Client: A tryptophan sits in a loop beside the helices of my target, a cytosolic protein from Bacillales, and I have a nanobody modelled against that site.

Target: MYTGRNLEELSMTPLTDWNLDELSYHHFIMAQMSPYLNQQGASLHRQVIKEIENRGNQTWNSQTPNIYDHF

Starting nanobody: EVQLQESGGGLVQAGGSLRLSCAASGSISRIVAMGWYRQAPGKQREVVAVILASGGTHYVDSVKGRFTISRDNAKNTVYLQMNSLKPEDTAVYYCNVASTGSSDTDEWGKGTLVTVSS

This is the structural model for those sequences.
Amino acid sequence: MYTGRNLEELSMTPLTDWNLDELSYHHFIMAQMSPYLNQQGASLHRQVIKEIENRGNQTWNSQTPNIYDHF
Amino acid sequence: EVQLQESGGGLVQAGGSLRLSCAASGSISRIVAMGWYRQAPGKQREVVAVILASGGTHYVDSVKGRFTISRDNAKNTVYLQMNSLKPEDTAVYYCNVASTGSSDTDEWGKGTLVTVSS
Repeated sequence: MYTGRNLEELSMTPLTDWNLDELSYHHFIMAQMSPYLNQQGASLHRQVIKEIENRGNQTWNSQTPNIYDHF
Repeated sequence: EVQLQESGGGLVQAGGSLRLSCAASGSISRIVAMGWYRQAPGKQREVVAVILASGGTHYVDSVKGRFTISRDNAKNTVYLQMNSLKPEDTAVYYCNVASTGSSDTDEWGKGTLVTVSS
């Protein structure tokens, strides 16, 4: 179950303190809402994507072993 | 880029069940989340269920306990099991993905229509 903080709480939190699930979840939400995001929302979305990239080699599917060991 | 292929919609009576499928191919290692959203006529699009790369899941309150999102890692496919369907669940259901390294696209797929009759 996803237990991450809502965006209202996270807006007062530095991106470096968001966990990866929070970054990924809110990336998904903002990507679907992109036609409706104002300039601040679009800027936040880009920053979230950059922070995910900065955290290294995230991967969706790892058969086995754990994909984190491969990067 | 990631390609998505969705299926599974149809007409069902209230109380019935359907299973939607969304198969992903291409640059799947960059995916960080997949999920479903829906849009009924005259309503805003809403996120229904999300599954994260970690396996974490999120549901809109109106479907909790009735819908289950899951994935089959061997097939790179995400499923939405919809049980105890209600007329209020009638909508076009869209699969989508969030990935890194590619620009978001404003293009929505065709979606799959789910109609729940009373």

Consultant: Every structure and binding outcome here is computed, not measured. Numbering runs sequentially along each chain, without an antibody scheme. That tryptophan is the target's W60, surrounded by the binder's I31, M34, A53, R71 and V78. Each mutant is compared with the parent, the best design so far.

Client: Does V32I/S54I reduce affinity?

Consultant: Yes, predicted affinity falls. In CDR1, I32 trades the target's Q58 for H27 and I52. In CDR2, I54 touches the target's D21 but cannot hydrogen-bond to it as serine does. The pose shifts, breaking a backbone bond to the target's Y2.

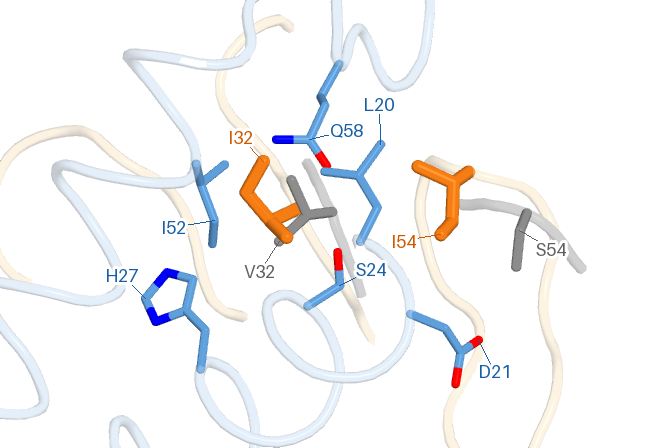
V32I/S54I near the target's D21, S24 and H27, with old side chains gray, new ones orange and target residues blue. Only one of the repeated predictions is pictured each time, with dashes for its possible hydrogen bonds; the text counts only contacts that most of the models share.

Client: Is A53I/S103P bad news for binding?

Consultant: No, the prediction is neutral, so the parent stays. I53 reaches beyond the target's W60 to L20, Q58 and T59, and P103 in CDR3 meets its I49. The binder's V78 loses W60, perhaps offsetting those gains.

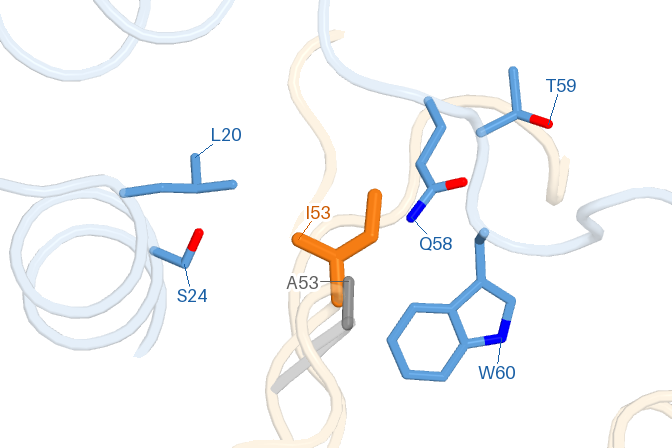
A53I beside the target's L20, Q58, T59 and W60.

Client: Does it bind better with I28F/A98T?

Consultant: No, far worse in prediction, with no reliable pose. The binder's I28 only grazes the target's W60, but A98 in CDR3 rests against its H27 and F28, where a branched threonine may not fit.

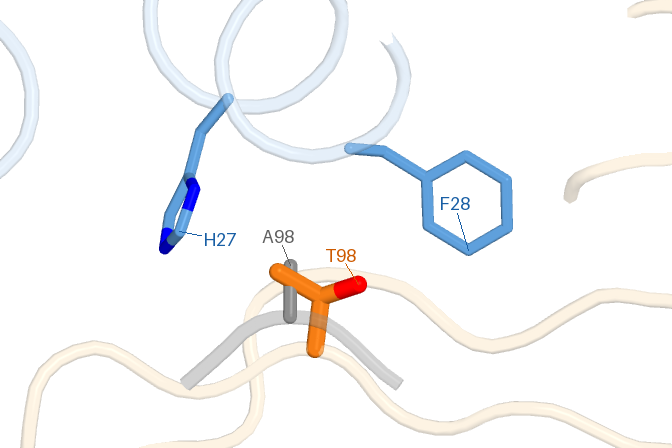
A98T beside the target's H27 and F28.

Client: What's the verdict on A33S/S99L?

Consultant: Very unfavourable: predicted binding drops sharply, and no placement is trustworthy. Serine puts a polar group where the binder's A33 meets the target's F28 ring. The binder's S99 bonds to the target's H27 through its backbone, which leucine could also do.

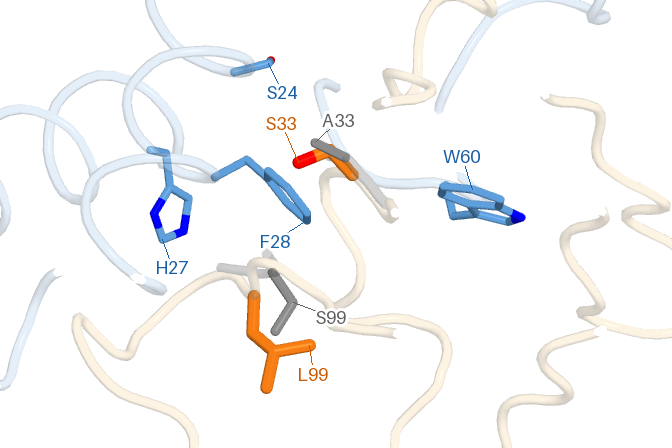
A33S/S99L near the target's H27 and F28.

Client: Does A33I/L52Y lower affinity?

Consultant: Yes, it is modelled lower, in a different pose. I33 leaves the target's F28 for H27 and I52. The binder's L52 lies among the target's Y2, D21, S24 and Y25; tyrosine keeps only S24 of these, hydrogen-bonding to it and H27. The larger pair may not fit the original arrangement.

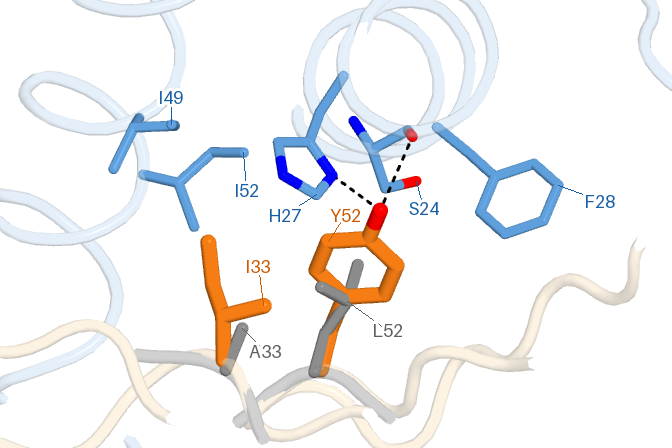
L52Y/A33I overlaid with the parent, near the target's S24, H27, F28 and I52.

Client: Is A33T/A98P bad news?

Consultant: Yes, binding is expected to suffer badly, and the pose is uncertain. Both alanines touch the target's F28. Threonine adds bulk and polarity, while proline constrains the backbone, so either could be responsible.

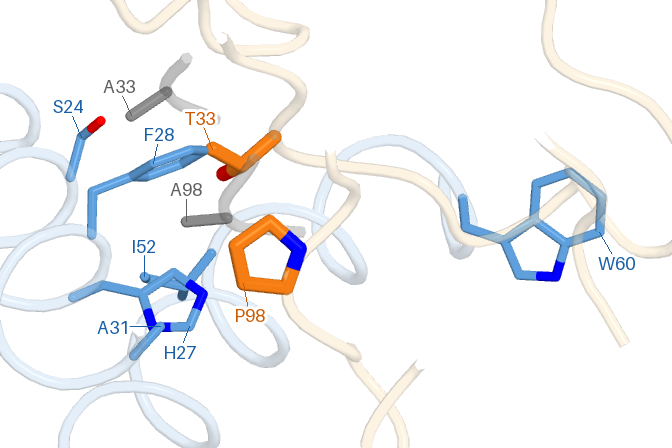
A98P/A33T around the target's H27 and F28.

Client: Is binding better with I51L/L52I?

Consultant: No, it is predicted to be worse. The binder's L51 sits more firmly against the target's W60, and its I52 keeps all four of leucine's partners. The contacts don't explain the loss.

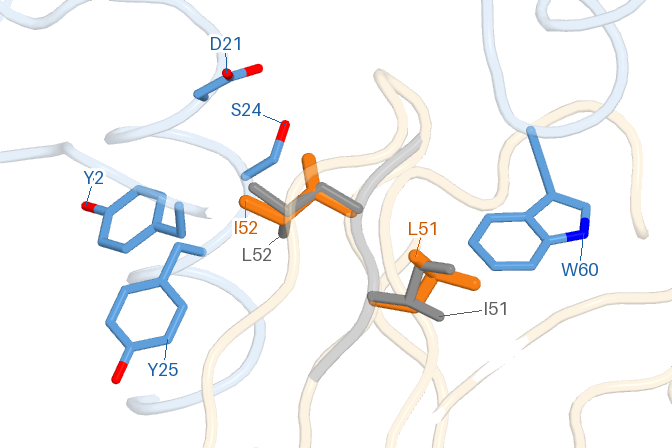
L52I/I51L near the target's Y2, S24, Y25 and W60.

Client: And the verdict on S29G/A98W?

Consultant: Strongly unfavourable in the model, with no dependable pose. The binder's S29 only brushes the target's W60 loop. Glycine may loosen CDR1, and tryptophan probably crowds the target's H27 and F28.

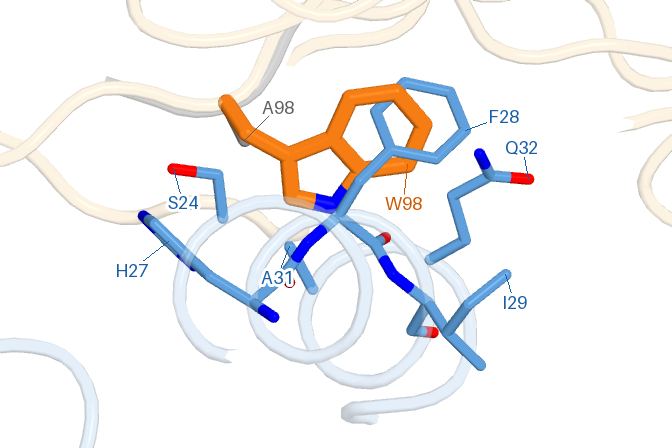
A98W laid onto the parent's pose, beside the target's H27 and F28.

Client: Does S54T/G56R/N96R/T105F reduce affinity?

Consultant: No, it raises predicted affinity and becomes the parent. T54 keeps the hydrogen bond to the target's D21 and adds packing. R56, replacing a barely engaged glycine, forms a salt bridge with that aspartate and touches the target's M1 and Y2. R96 retains the target's F28 and hydrogen-bonds to Q32, as does the binder's V97 backbone. F105 finds no lasting partner. No single edit can take the credit.

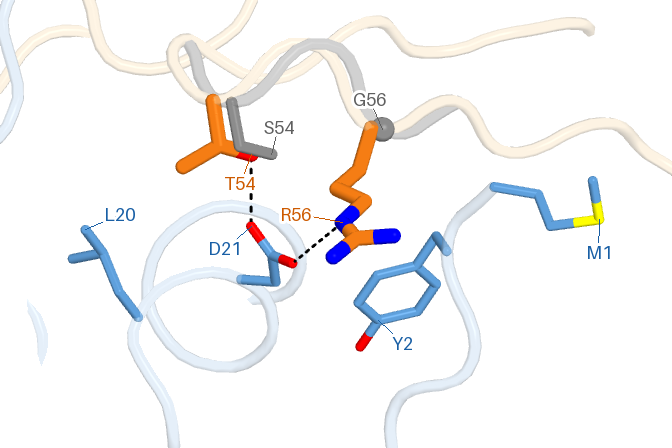
G56R/S54T near the target's M1, Y2 and D21.

Client: On this parent, is A53I/S103P bad news?

Consultant: No, good news: computed binding rises, and both edits carry forward. I53 again spreads over the target's L20, Q58, T59 and W60, now adding a backbone hydrogen bond to Q58. P103 makes no stable contact. The pair's value seems to depend on the surrounding residues.

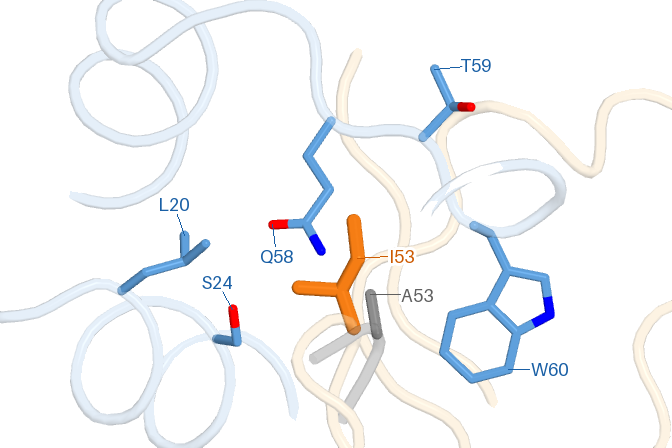
A53I against the target's L20, Q58, T59 and W60.

Client: Does it bind better with T54S/R96N/G101S/D104S?

Consultant: No, the prediction is worse. S54 still hydrogen-bonds to the target's D21 but loses threonine's packing on L20 and D21. The shorter N96 loses the target's Q32 and hardly reaches F28. The two CDR3 serines contribute little contact.

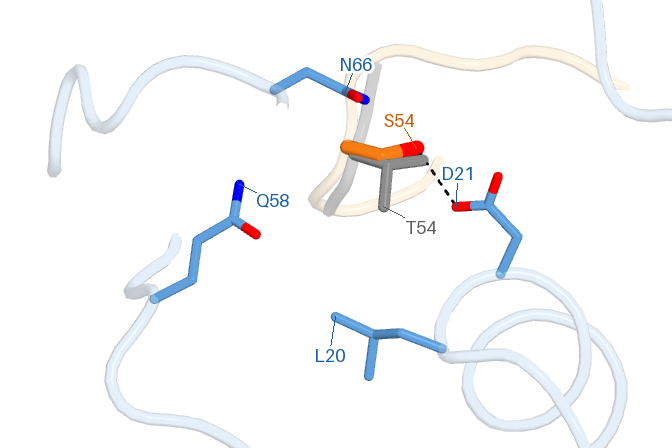
T54S beside the target's L20 and D21.

Client: What's the verdict on T54V/T100G?

Consultant: Unfavourable, with much weaker modelled binding. Valine has threonine's shape without the hydroxyl, and the bond to the target's D21 disappears. G100 gives up most of threonine's contact with the target's I49, I52 and E53. The backbone bond to the target's Y2 goes too.

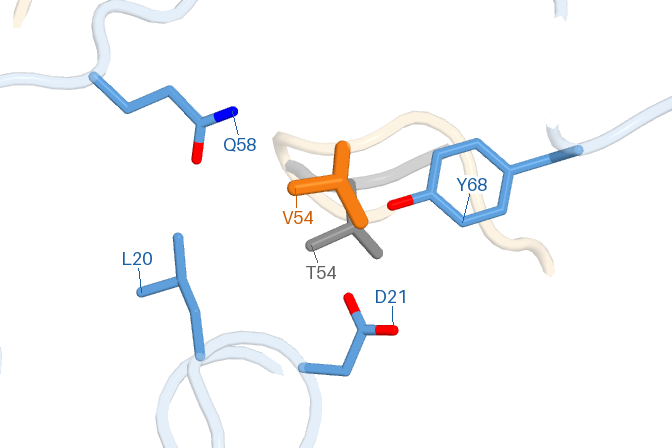
T54V near the target's L20, D21 and Q58.

Client: Does S29G/A33S/T54G/R96K reduce affinity?

Consultant: Yes, predicted affinity falls steeply and the pose moves. G29 loses a backbone bond to the target's W60, S33 scarcely meets its F28, and G54 lets go of its L20 and D21. K96 keeps arginine's charge but not the bond to the target's Q32, suggesting that charge alone is insufficient.

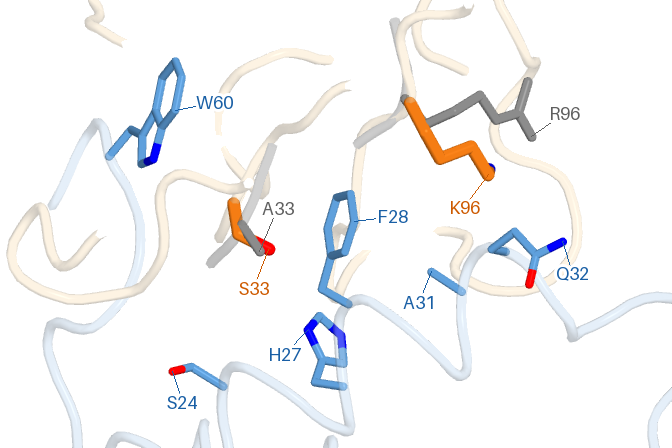
R96K/A33S near the target's F28 and Q32.

Client: Is I31E/L52R/T54D/R96Y bad news?

Consultant: Yes, computed binding suffers severely, with no credible pose. Charges replace the binder's greasy I31, on the target's W60, and L52, between its Y2 and Y25. D54 would probably repel the target's D21, and Y96 removes the arginine that reaches its Q32.

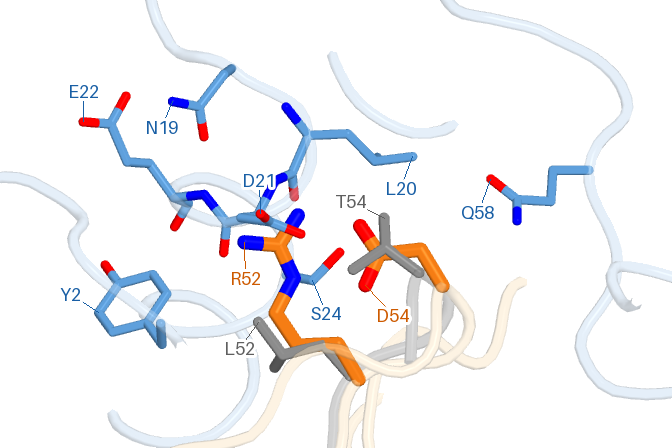
L52R/T54D laid onto the parent's pose, near the target's Y2, D21 and S24.

Client: Is binding better with L52V/R96Y/S99L/T100E?

Consultant: No, it is expected to be far worse. The smaller V52 loses the target's Y2 and D21. Y96 touches the target's F28 and A31 but drops Q32. E100 keeps only the target's like-charged E53. L99 preserves the backbone bond to the target's H27.

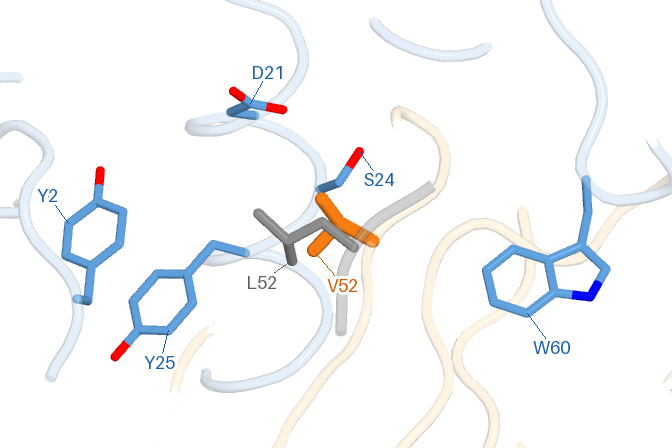
L52V near the target's Y2, D21, S24 and Y25.

Client: And the verdict on S29A/T54I/R96Q/A98L?

Consultant: Very unfavourable by prediction, without a convincing pose. A29 trims a serine lying against the target's T59, I54 lacks a hydroxyl for its D21, and Q96 shortens the reach toward its Q32. L98 may crowd the target's H27 and F28.

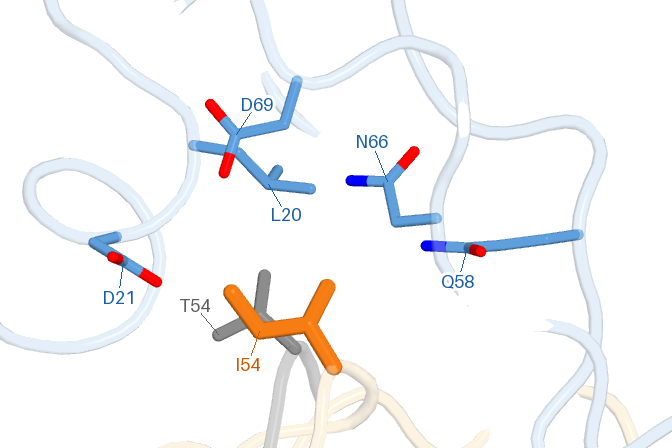
T54I beside the target's L20, D21 and Q58.

Client: Which design is best overall?

Consultant: The one carrying A53I/S54T/G56R/N96R/S103P/T105F. It is predicted to bind far better than the start, with a confidently modelled interface.

Final nanobody: EVQLQESGGGLVQAGGSLRLSCAASGSISRIVAMGWYRQAPGKQREVVAVILITGRTHYVDSVKGRFTISRDNAKNTVYLQMNSLKPEDTAVYYCRVASTGSPDFDEWGKGTLVTVSS

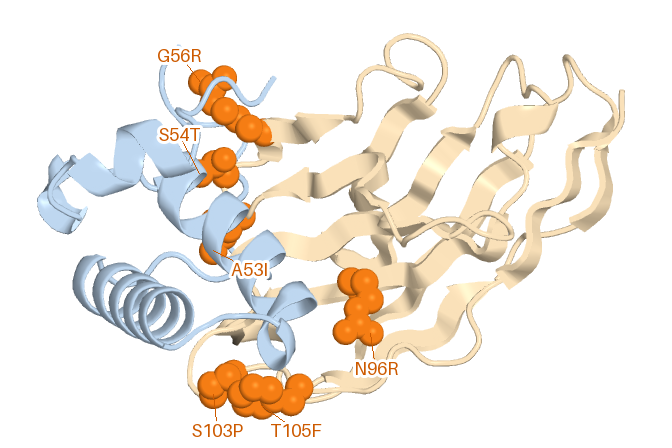
The final complex, with the target pale blue, the binder pale orange and side chains that differ from the start as orange spheres.

Client: What does this target want from a binder?

Consultant: The predictions favor hydrophobic cover for the target's W60 from the binder's I31, M34 and I53, and leucine at binder position 52 against the target's Y2 and Y25. The target's D21 suits a small hydroxyl side chain at binder position 54, preferably threonine, with arginine at 56. The binder's R96 spans the target's F28 and Q32, and its T100 covers the target's I49, I52 and E53.

They also favor keeping alanine at binder positions 33 and 98, beside the target's F28, since every mutant enlarging either fares worse. Avoid removing the hydroxyl at 54, putting charges on the aromatic patches, or facing the target's D21 or E53 with acids. Because edits come in groups, each preference remains an inference.